# Shaping a nanobody against an EthD domain

How does a binder grip a surface that offers so little to hold? This site on an EthD domain-containing protein from Actinomycetes spans helix, strand and loop, and is rich in alanine, valine and proline. Such residues offer small nonpolar faces, leaving much of the hydrogen bonding to the backbone and a scattering of polar side chains.

Target sequence: MAESLLLAWASPASQESLAEFDTWYDEVHIPELRAAIPSISRVQRFQLVDPANGPTGRYLAVYEMDDADVAAAAAALGGGVKSGRIRMTAAMDTAITPPVTQWYQAHQA

Starting nanobody (VHH): QVQLVESGGGLVQPGRSLRLSCAASGYSITFIDMAWYRQAPGKQRELVASILFYGKGSYADSVKGRFTISRDNGKNTVYLQMNSLKPEDTAVYYCNVAGEDYWGQGTQVTVSS

The two are predicted to dock like this:
């Protein structure tokens, strides 16, 4: 059962870049994040859908983590990017709809 | 209470610079992605710049090379350095948590001769 989440929003740079964006995400990015953040237990990718108009060009990766220390996970992600251990891609939009990250802990009501 | 307060706007001549500040209170922005938006009268609000929690900035094409987004987590503040201002940059500027849809009063920037 997940103790925390990373939600990573991103869009391909163009429709022509979508295949490269998906390949990088699945074959490069997710493995590098899993190596940097050992508490990641499951990752699933989703496409944002407008219920009235259908799929959009926006994508979400949900990383489930087995501990609640989101600060340590965020520091590891930032460090991995700075060091080059977590590689980015030109196939990702950084101008119109840039990436967004969000961190969550399990909420107990 | 959680608040984001924009400041630093004003009336300036074309070619001049302004630095906007966005001070957060009530929570830490250390691991939160932040963004600046703007809205001119009669136009839709548009993203100007965003900055990931680890410091990587992204920019709209219309401001690339002129504007720089930065953060000082120790001061719980995000900045927008606006250089080489043009009349087309005239707008109300808002800061926000990236991906959120809450809007405060913003800060007015007017670029006019």
């Amino acid at each position: 059962m997940a103790e925390s989440l990373l939600l990573a929003w991103a869009s391909p740079a163009s429709q022509e870049s979508l295949a490269e964006f998906d390949t990088w995400y699945d074959e490069v990015h997710i493995p590098e994040l899993r190596a940097a953040i050992p508490s990641i237990s499951r990752v699933q990718r989703f496409q944002l859908v407008d219920p009235a108009n259908g799929p959009t060009g926006r994508y979400l990766a949900v990383y489930e983590m087995d501990d609640a220390d989101v600060a340590a996970a965020a520091a590891a992600l930032g460090g991995g990017v700075k060091s080059g251990r977590i590689r980015m891609t030109a196939a990702m939009d950084t101008a119109i709809t840039p990436p967004v990250t969000q961190w969550y802990q399990a909420h107990q009501a | 209470q959680v608040q984001l307060v924009e400041s630093g706007g004003g009336l300036v001549q074309p070619g001049r610079s302004l630095r906007l500040s966005c001070a957060a209170s009530g929570y830490s922005i250390t691991f939160i992605d932040m963004a600046w938006y703007r809205q001119a009268p009669g136009k839709q609000r548009e993203l100007v710049a965003s900055i990931l929690f680890y410091g990587k900035g992204s920019y709209a094409d219309s401001v690339k090379g002129r504007f720089t987004i930065s953060r000082d987590n120790g001061k719980n503040t995000v900045y927008l350095q606006m250089n080489s201002l043009k009349p087309e940059d005239t707008a109300v500027y808002y800061c926000n948590v990236a991906g959120e849809d809450y809007w405060g009063q913003g800060t007015q920037v007017t670029v006019s001769s």

Residues are numbered sequentially along each chain, rather than by an antibody scheme. Every structure here is a computer prediction, and every outcome is calculated from the modelled interface, not measured.

At the start, the binder's Phe31, Phe53 and Tyr54 cover a target helix, while its Asp33 and Ala98 meet a strand. Its Leu47, Leu52 and Ser58 lie along the loop leading into that strand. This design is the first running best.

## Candidate 1: S58N

Against the running best, S58N likely wins on binding. In CDR2, Ser58 touches the target's Thr94 and Pro98 and hydrogen-bonds to the Thr94 backbone. Asparagine keeps the packing but gives up the bond, so the contacts do not explain the gain. S58N is carried forward.

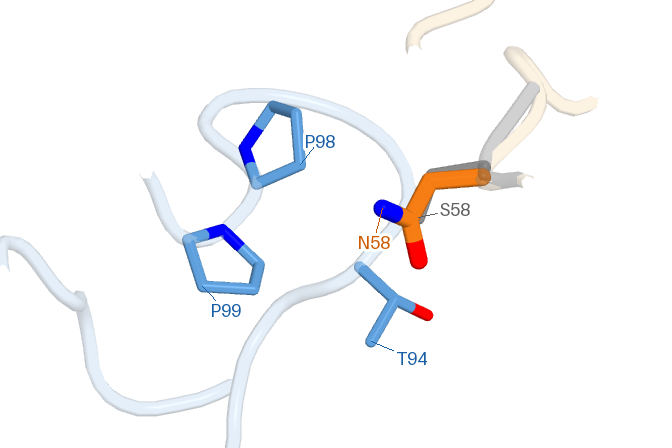
S58N beside the target's Thr94, Pro98 and Pro99, with the old side chain gray, the new one orange and target residues blue. Only one of the repeated predictions is pictured each time, with dashes for its possible hydrogen bonds; only those that persist from model to model count as bonds in the text.

## Candidate 2: N58S + G99F

In terms of binding the target, N58S + G99F presumably makes the binder far inferior to the running best. Ser58 regains its bond to the target's Thr94 but leaves Pro98, and the binder's Tyr59 forms a backbone bond with Thr94. In CDR3, Phe99 reaches the target's Val100, where glycine had no steady contact. Added contacts evidently need not help, and neither mutation can be blamed from this pair alone.

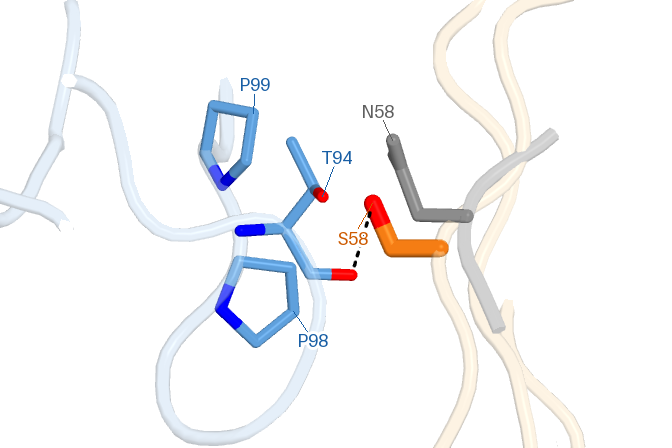
N58S near the target's Thr94, Pro98 and Pro99.

## Candidate 3: F53Y

With F53Y, the binder is predicted to bind much more loosely. Phe53 of CDR2 rests against the target's Ala74, Leu77, Thr101 and Trp103, between helix and strand. The tyrosine variant cannot be placed reliably on the target. Perhaps the added hydroxyl is hard to accommodate with the neighboring binder residues as they stand.

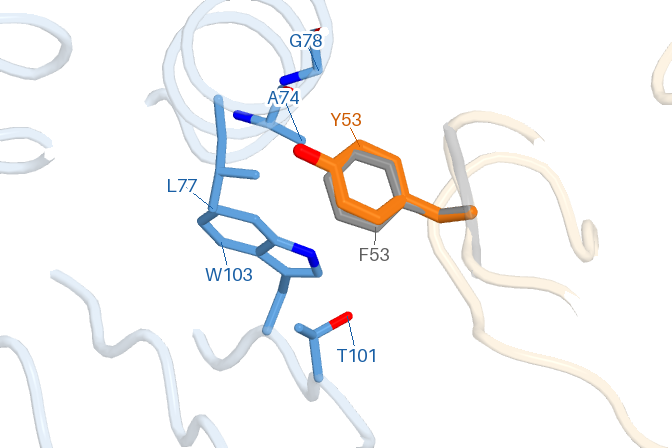
F53Y, overlaid on the earlier pose, with the target's Ala74, Leu77 and Trp103.

## Candidate 4: K56M

K56M likely beats the running best on binding. Lys56 in CDR2 has no lasting contact, whereas methionine lies against the target's Pro99. The backbone bond between the binder's Tyr59 and the target's Thr94 also appears. A flexible, uncharged side chain plausibly suits the proline ring better than one ending in a charge. K56M is kept.

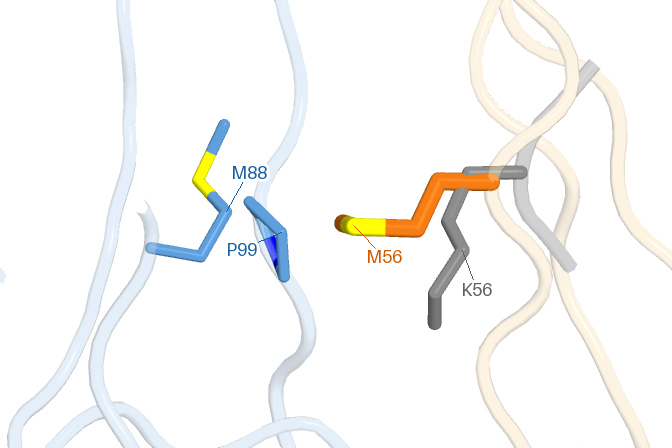
K56M with the target's Met88 and Pro99.

## Candidate 5: Y59E

Y59E presumably leaves the binder far inferior to the running best. The backbone bond from this CDR2 position to the target's Thr94 disappears, and the binder's Ser50 takes up contact with the target's Pro98 as Asn58 loses it. Glutamate has the same backbone atoms as tyrosine, so the effect is probably indirect, through a shift of the binder's chain.

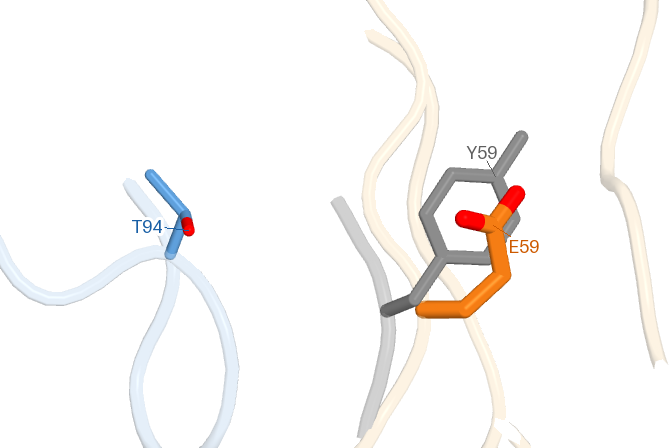
Y59E near the target's Thr94.

## Candidate 6: S50K

Once S50K is introduced, binding is expected to be much looser. Ser50, at the base of CDR2, only grazes the target's Pro98, and with lysine there the model finds no dependable binding arrangement. A light contact need not mean spare room: a long, charged side chain may crowd this spot.

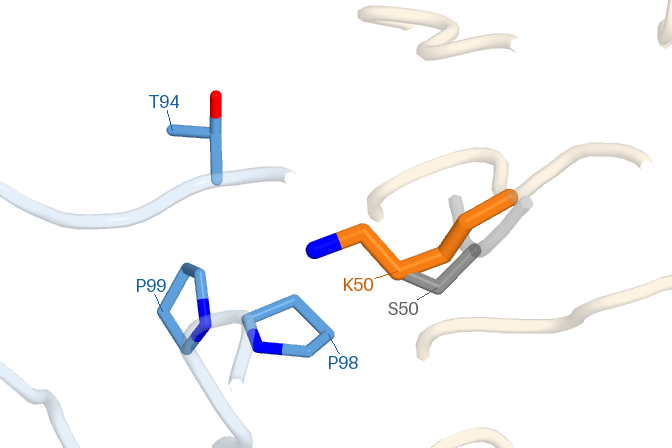
S50K with the target's Thr94, Pro98 and Pro99.

## Candidate 7: F31I + F53Y

Against the running best, F31I + F53Y likely wins on binding. In CDR1, Phe31 lies across the target's Ala71, Ala74 and Ala75, while isoleucine meets Ala74 and Trp103. Tyr53 keeps phenylalanine's contacts with Ala74 and Trp103, drops Leu77, and hydrogen-bonds to the Ala74 backbone.

F53Y fared badly in candidate 3, so context matters. The smaller Ile31 may let tyrosine settle, but Met56 is also new since then, and F31I is untested alone. Both mutations are carried forward.

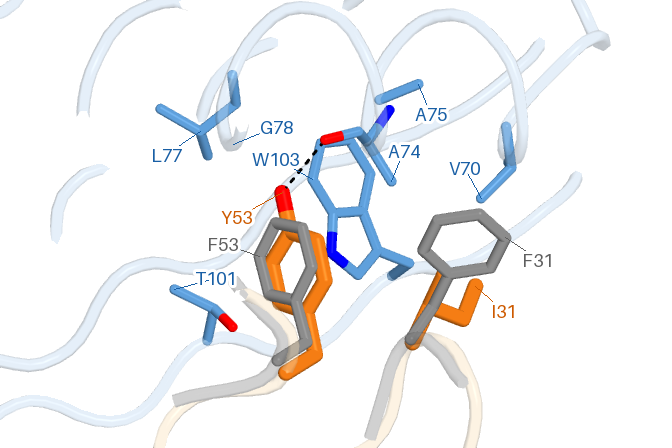
F31I + F53Y among target residues including Ala74, Leu77 and Trp103.

## Candidate 8: L52T

For binding the target, L52T presumably makes the binder inferior to the running best. Leu52 in CDR2 covers the target's Pro99, which the shorter, more polar threonine fails to hold. The binder's Asp33 also stops packing against the target's Thr101. A new hydrogen bond from the binder's Tyr54 backbone to the target's Lys82 apparently cannot make up for the lost packing.

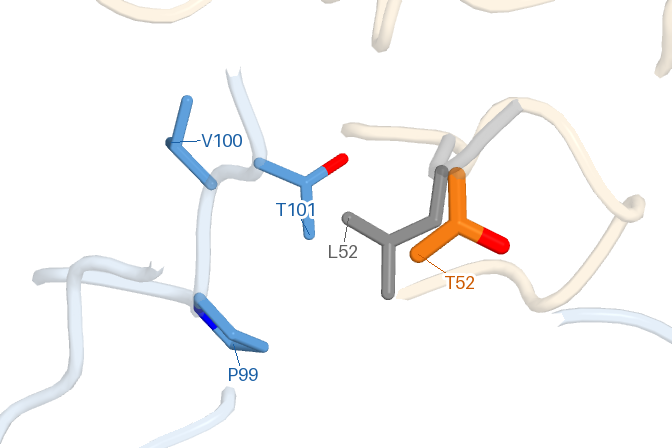
L52T beside the target's Pro99, Val100 and Thr101.

## Candidate 9: N58D

The N58D variant is predicted to bind far more loosely. Aspartate hydrogen-bonds to the target's Thr94 but lets go of Pro98, which the binder's Ser50 now touches. The binder's Asp33 again loses its packing on the target's Thr101. Since asparagine and aspartate are nearly the same shape, the likely cost is a negative charge drawn out of water beside a nonpolar ring.

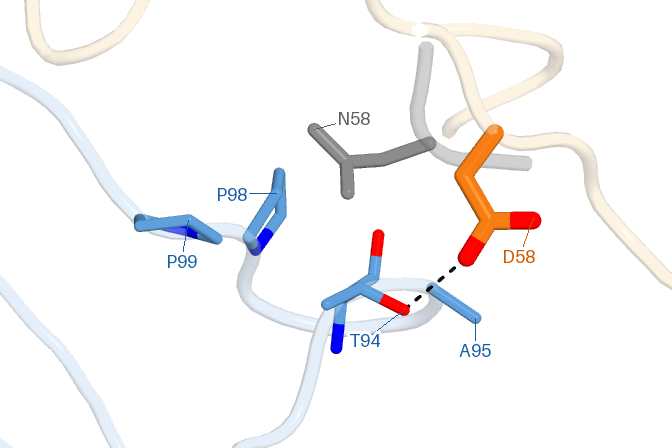
N58D with the target's Thr94, Ala95, Pro98 and Pro99.

## Candidate 10: S50V

S50V likely loses to the running best by a wide margin. Valine turns serine's glancing touch on the target's Pro98 into real packing, so the contacts alone do not account for the loss. Taken with S50K, the result suggests that this position has little room for anything larger than serine.

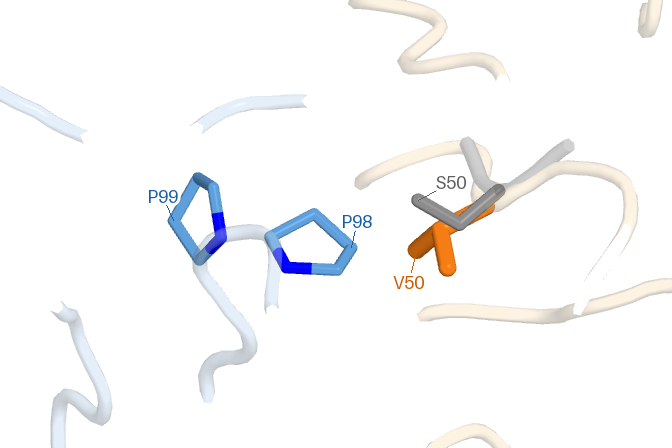
S50V next to the target's Pro98 and Pro99.

## Candidate 11: Y54K

Y54K presumably makes a far poorer binder than the running best. Tyr54 in CDR2 lies over Gly78 and Val81 of the target helix, and the lysine variant has no trustworthy placement. Glycine leaves a flat patch on a helix, which an aromatic ring can probably cover better than a thin, charged chain.

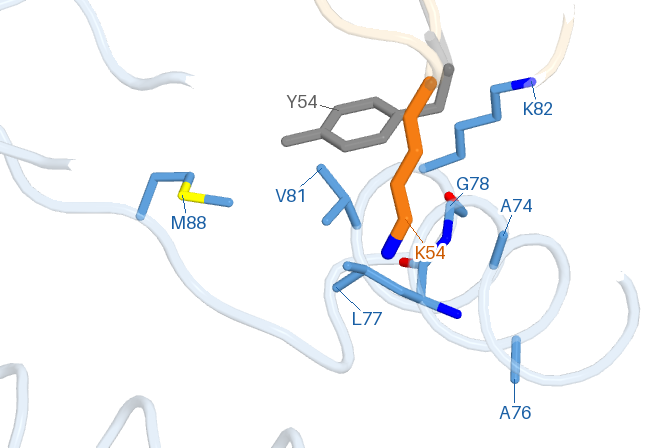
Y54K, overlaid on the earlier pose, with the target's Gly78, Val81 and Lys82.

## Candidate 12: N58Y

With N58Y, the binder is expected to bind about as before. Tyrosine retains the contacts with the target's Thr94 and Pro98 and extends to Pro99, while the binder's Tyr54 backbone bonds to the target's Lys82. The position seems to accept bulk without rewarding it, and Asn58 stays.

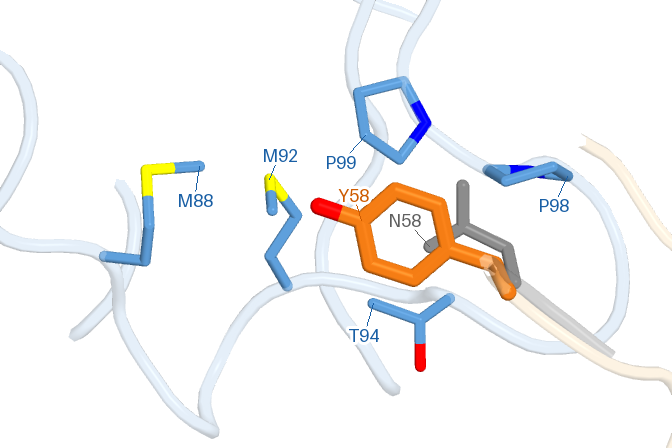
N58Y with target residues including Thr94, Pro98 and Pro99.

## Candidate 13: D33S

Against the running best, D33S likely loses heavily on binding. Asp33 in CDR1 sits against the target's Thr101 and hydrogen-bonds to both its backbone and its side chain. With serine, the modelled complex becomes uncertain. A short hydroxyl probably cannot reproduce the reach and geometry of the carboxylate.

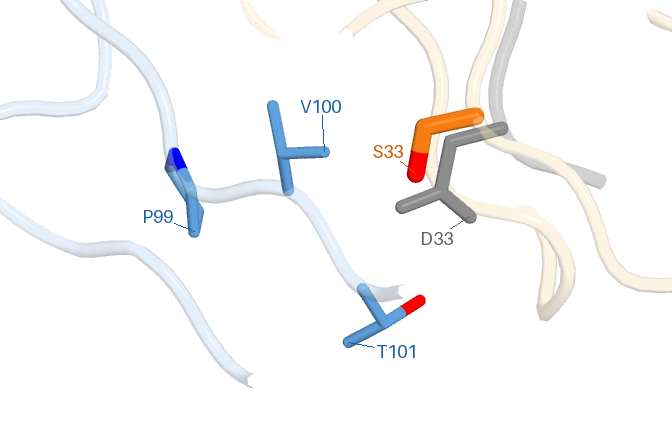
D33S beside the target's Pro99, Val100 and Thr101.

## Candidate 14: D33T + A98T

D33T + A98T presumably renders the binder far inferior to the running best. The pair replaces both the carboxylate that grips the target's Thr101 and the small CDR3 methyl group against the target's Val100, and no convincing complex emerges. Candidate 13 suggests that losing aspartate could be enough, leaving the effect of A98T unknown.

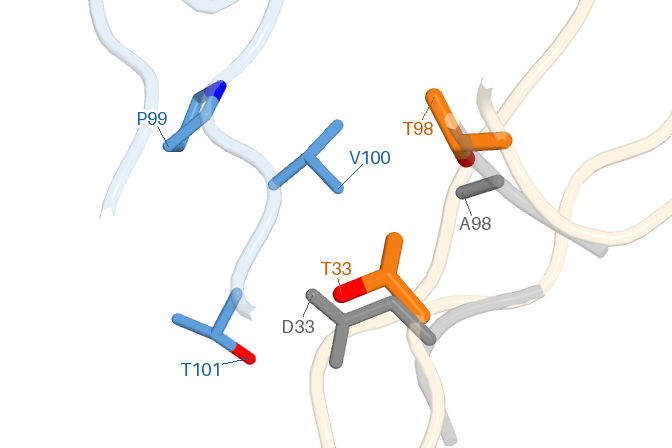
D33T + A98T, overlaid on the earlier pose, with the target's Pro99, Val100 and Thr101.

## Candidate 15: N58S

Once N58S is made on its own, predicted binding stays much the same. Serine here touches the target's Thr94 and Pro98 just as asparagine does, so the advantage seen in candidate 1 seems to depend on the surrounding sequence. The tie also casts suspicion on G99F in candidate 2, although the background has since changed. Asn58 remains.

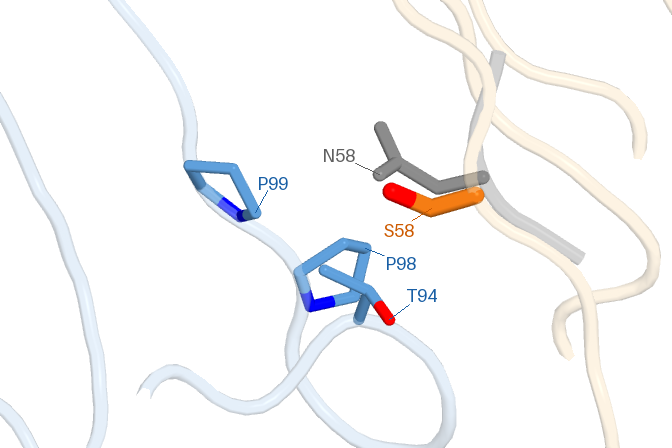
N58S against the target's Thr94, Pro98 and Pro99.

## Candidate 16: G99D

G99D likely loses to the running best on binding. The binder's Gly99 skims the target's Val100 and Gln102, whereas aspartate only brushes Gln102. These faint contacts explain little. CDR3 may rely on glycine's backbone freedom or small size, which would also fit the G99F result.

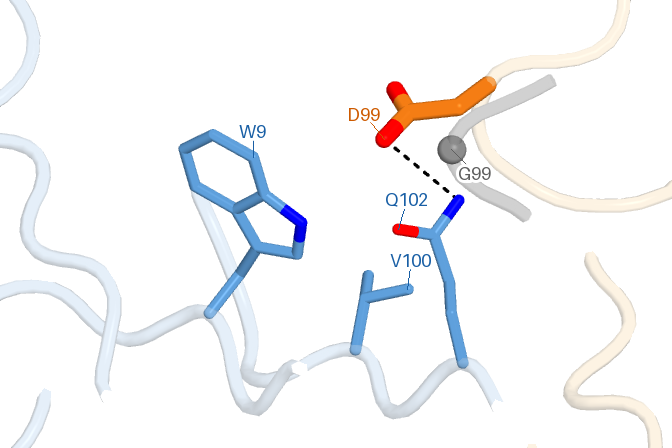
G99D near the target's Trp9, Val100 and Gln102.

## Candidate 17: S50R + Y59W

In binding terms, S50R + Y59W presumably falls far below the running best. Beforehand, Ser50 is only just in reach of the target's Pro98, and Tyr59 of its Thr94 and Ala95. With both enlarged, the binder finds no reliable position. Crowding by arginine would match the other results at position 50, but tryptophan's share cannot be separated.

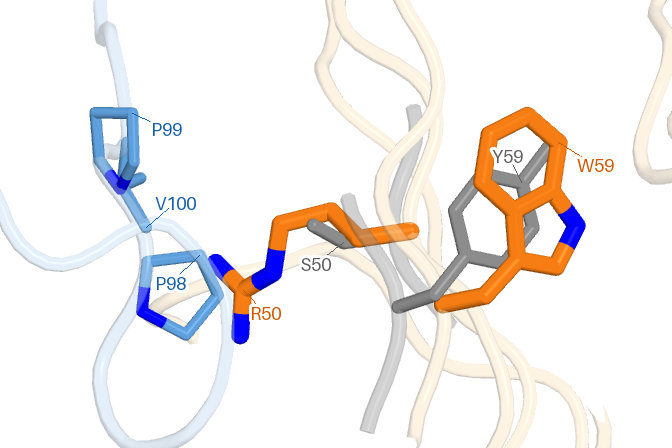
S50R + Y59W with the target's Pro98, Pro99 and Val100.

## Candidate 18: Y54G

The Y54G variant is expected to bind much more loosely. Glycine removes the ring that covers the target's Gly78 and Val81, and the model no longer settles on a complex. Because deleting the side chain fares badly just as lysine does, the ring itself probably matters, beyond any penalty for charge.

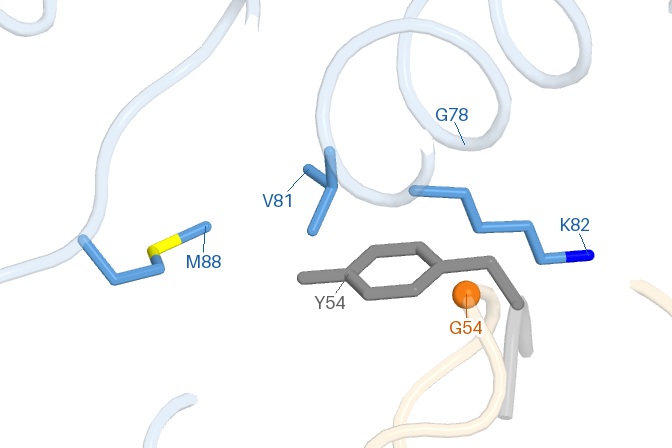
Y54G, overlaid on the earlier pose, with the target's Gly78, Val81, Lys82 and Met88.

## Candidate 19: Y53M

Against the running best, Y53M likely loses by a large margin. Tyr53 meets the target's Ala74 and Trp103 and bonds to the Ala74 backbone, while the methionine variant's placement is doubtful. Phenylalanine serves in earlier designs without that bond, so the missing rigid ring may matter as well as the missing hydroxyl.

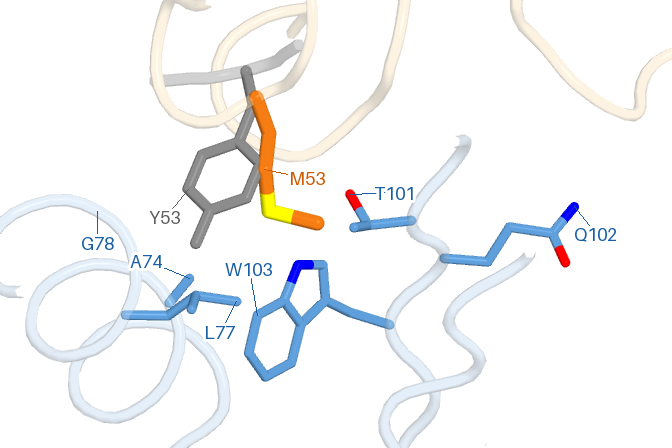
Y53M, overlaid on the earlier pose, with the target's Ala74, Leu77 and Trp103.

## The resulting design

The best design overall is candidate 7, carrying F31I + F53Y + K56M + S58N. It is predicted to bind far better than the starting nanobody, and its interface is modelled with confidence.

Final sequence: QVQLVESGGGLVQPGRSLRLSCAASGYSITIIDMAWYRQAPGKQRELVASILYYGMGNYADSVKGRFTISRDNGKNTVYLQMNSLKPEDTAVYYCNVAGEDYWGQGTQVTVSS

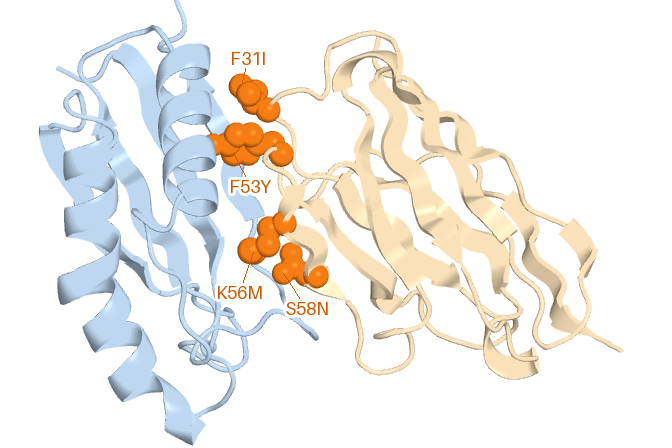
The final complex, with the target pale blue, the binder pale orange and side chains that differ from the start as orange spheres.

## What this target wants from a binder

On the target helix, the predictions favor aromatic cover: the binder's Tyr54 over Gly78 and Val81, and its Tyr53 against Ala74 and nearby Trp103. Tyr53 is favored in the company of Ile31, so treat them as a pair.

On the target strand, they favor the binder's Asp33 as the polar anchor to Thr101. Beside it, the final model has the binder's Ala98 against the target's Val100 and its Glu100 hydrogen-bonded to Gln102, though neither is tested alone.

Around the target's Pro98 and Pro99, they favor uncharged packing, supplied by the binder's Leu47, Leu52 and Asn58. Position 58 also accepts serine or tyrosine. Methionine is preferred to lysine at 56, although its contact with Pro99 is not a steady feature of the final model.

The predictions argue against enlarging the binder's Ser50 or Gly99, shortening Leu52, placing negative charge at 58 or 59, and giving up Asp33 or the rings at 53 and 54. An extra contact or hydrogen bond is not enough by itself, since several candidates gain one and are still predicted to bind worse.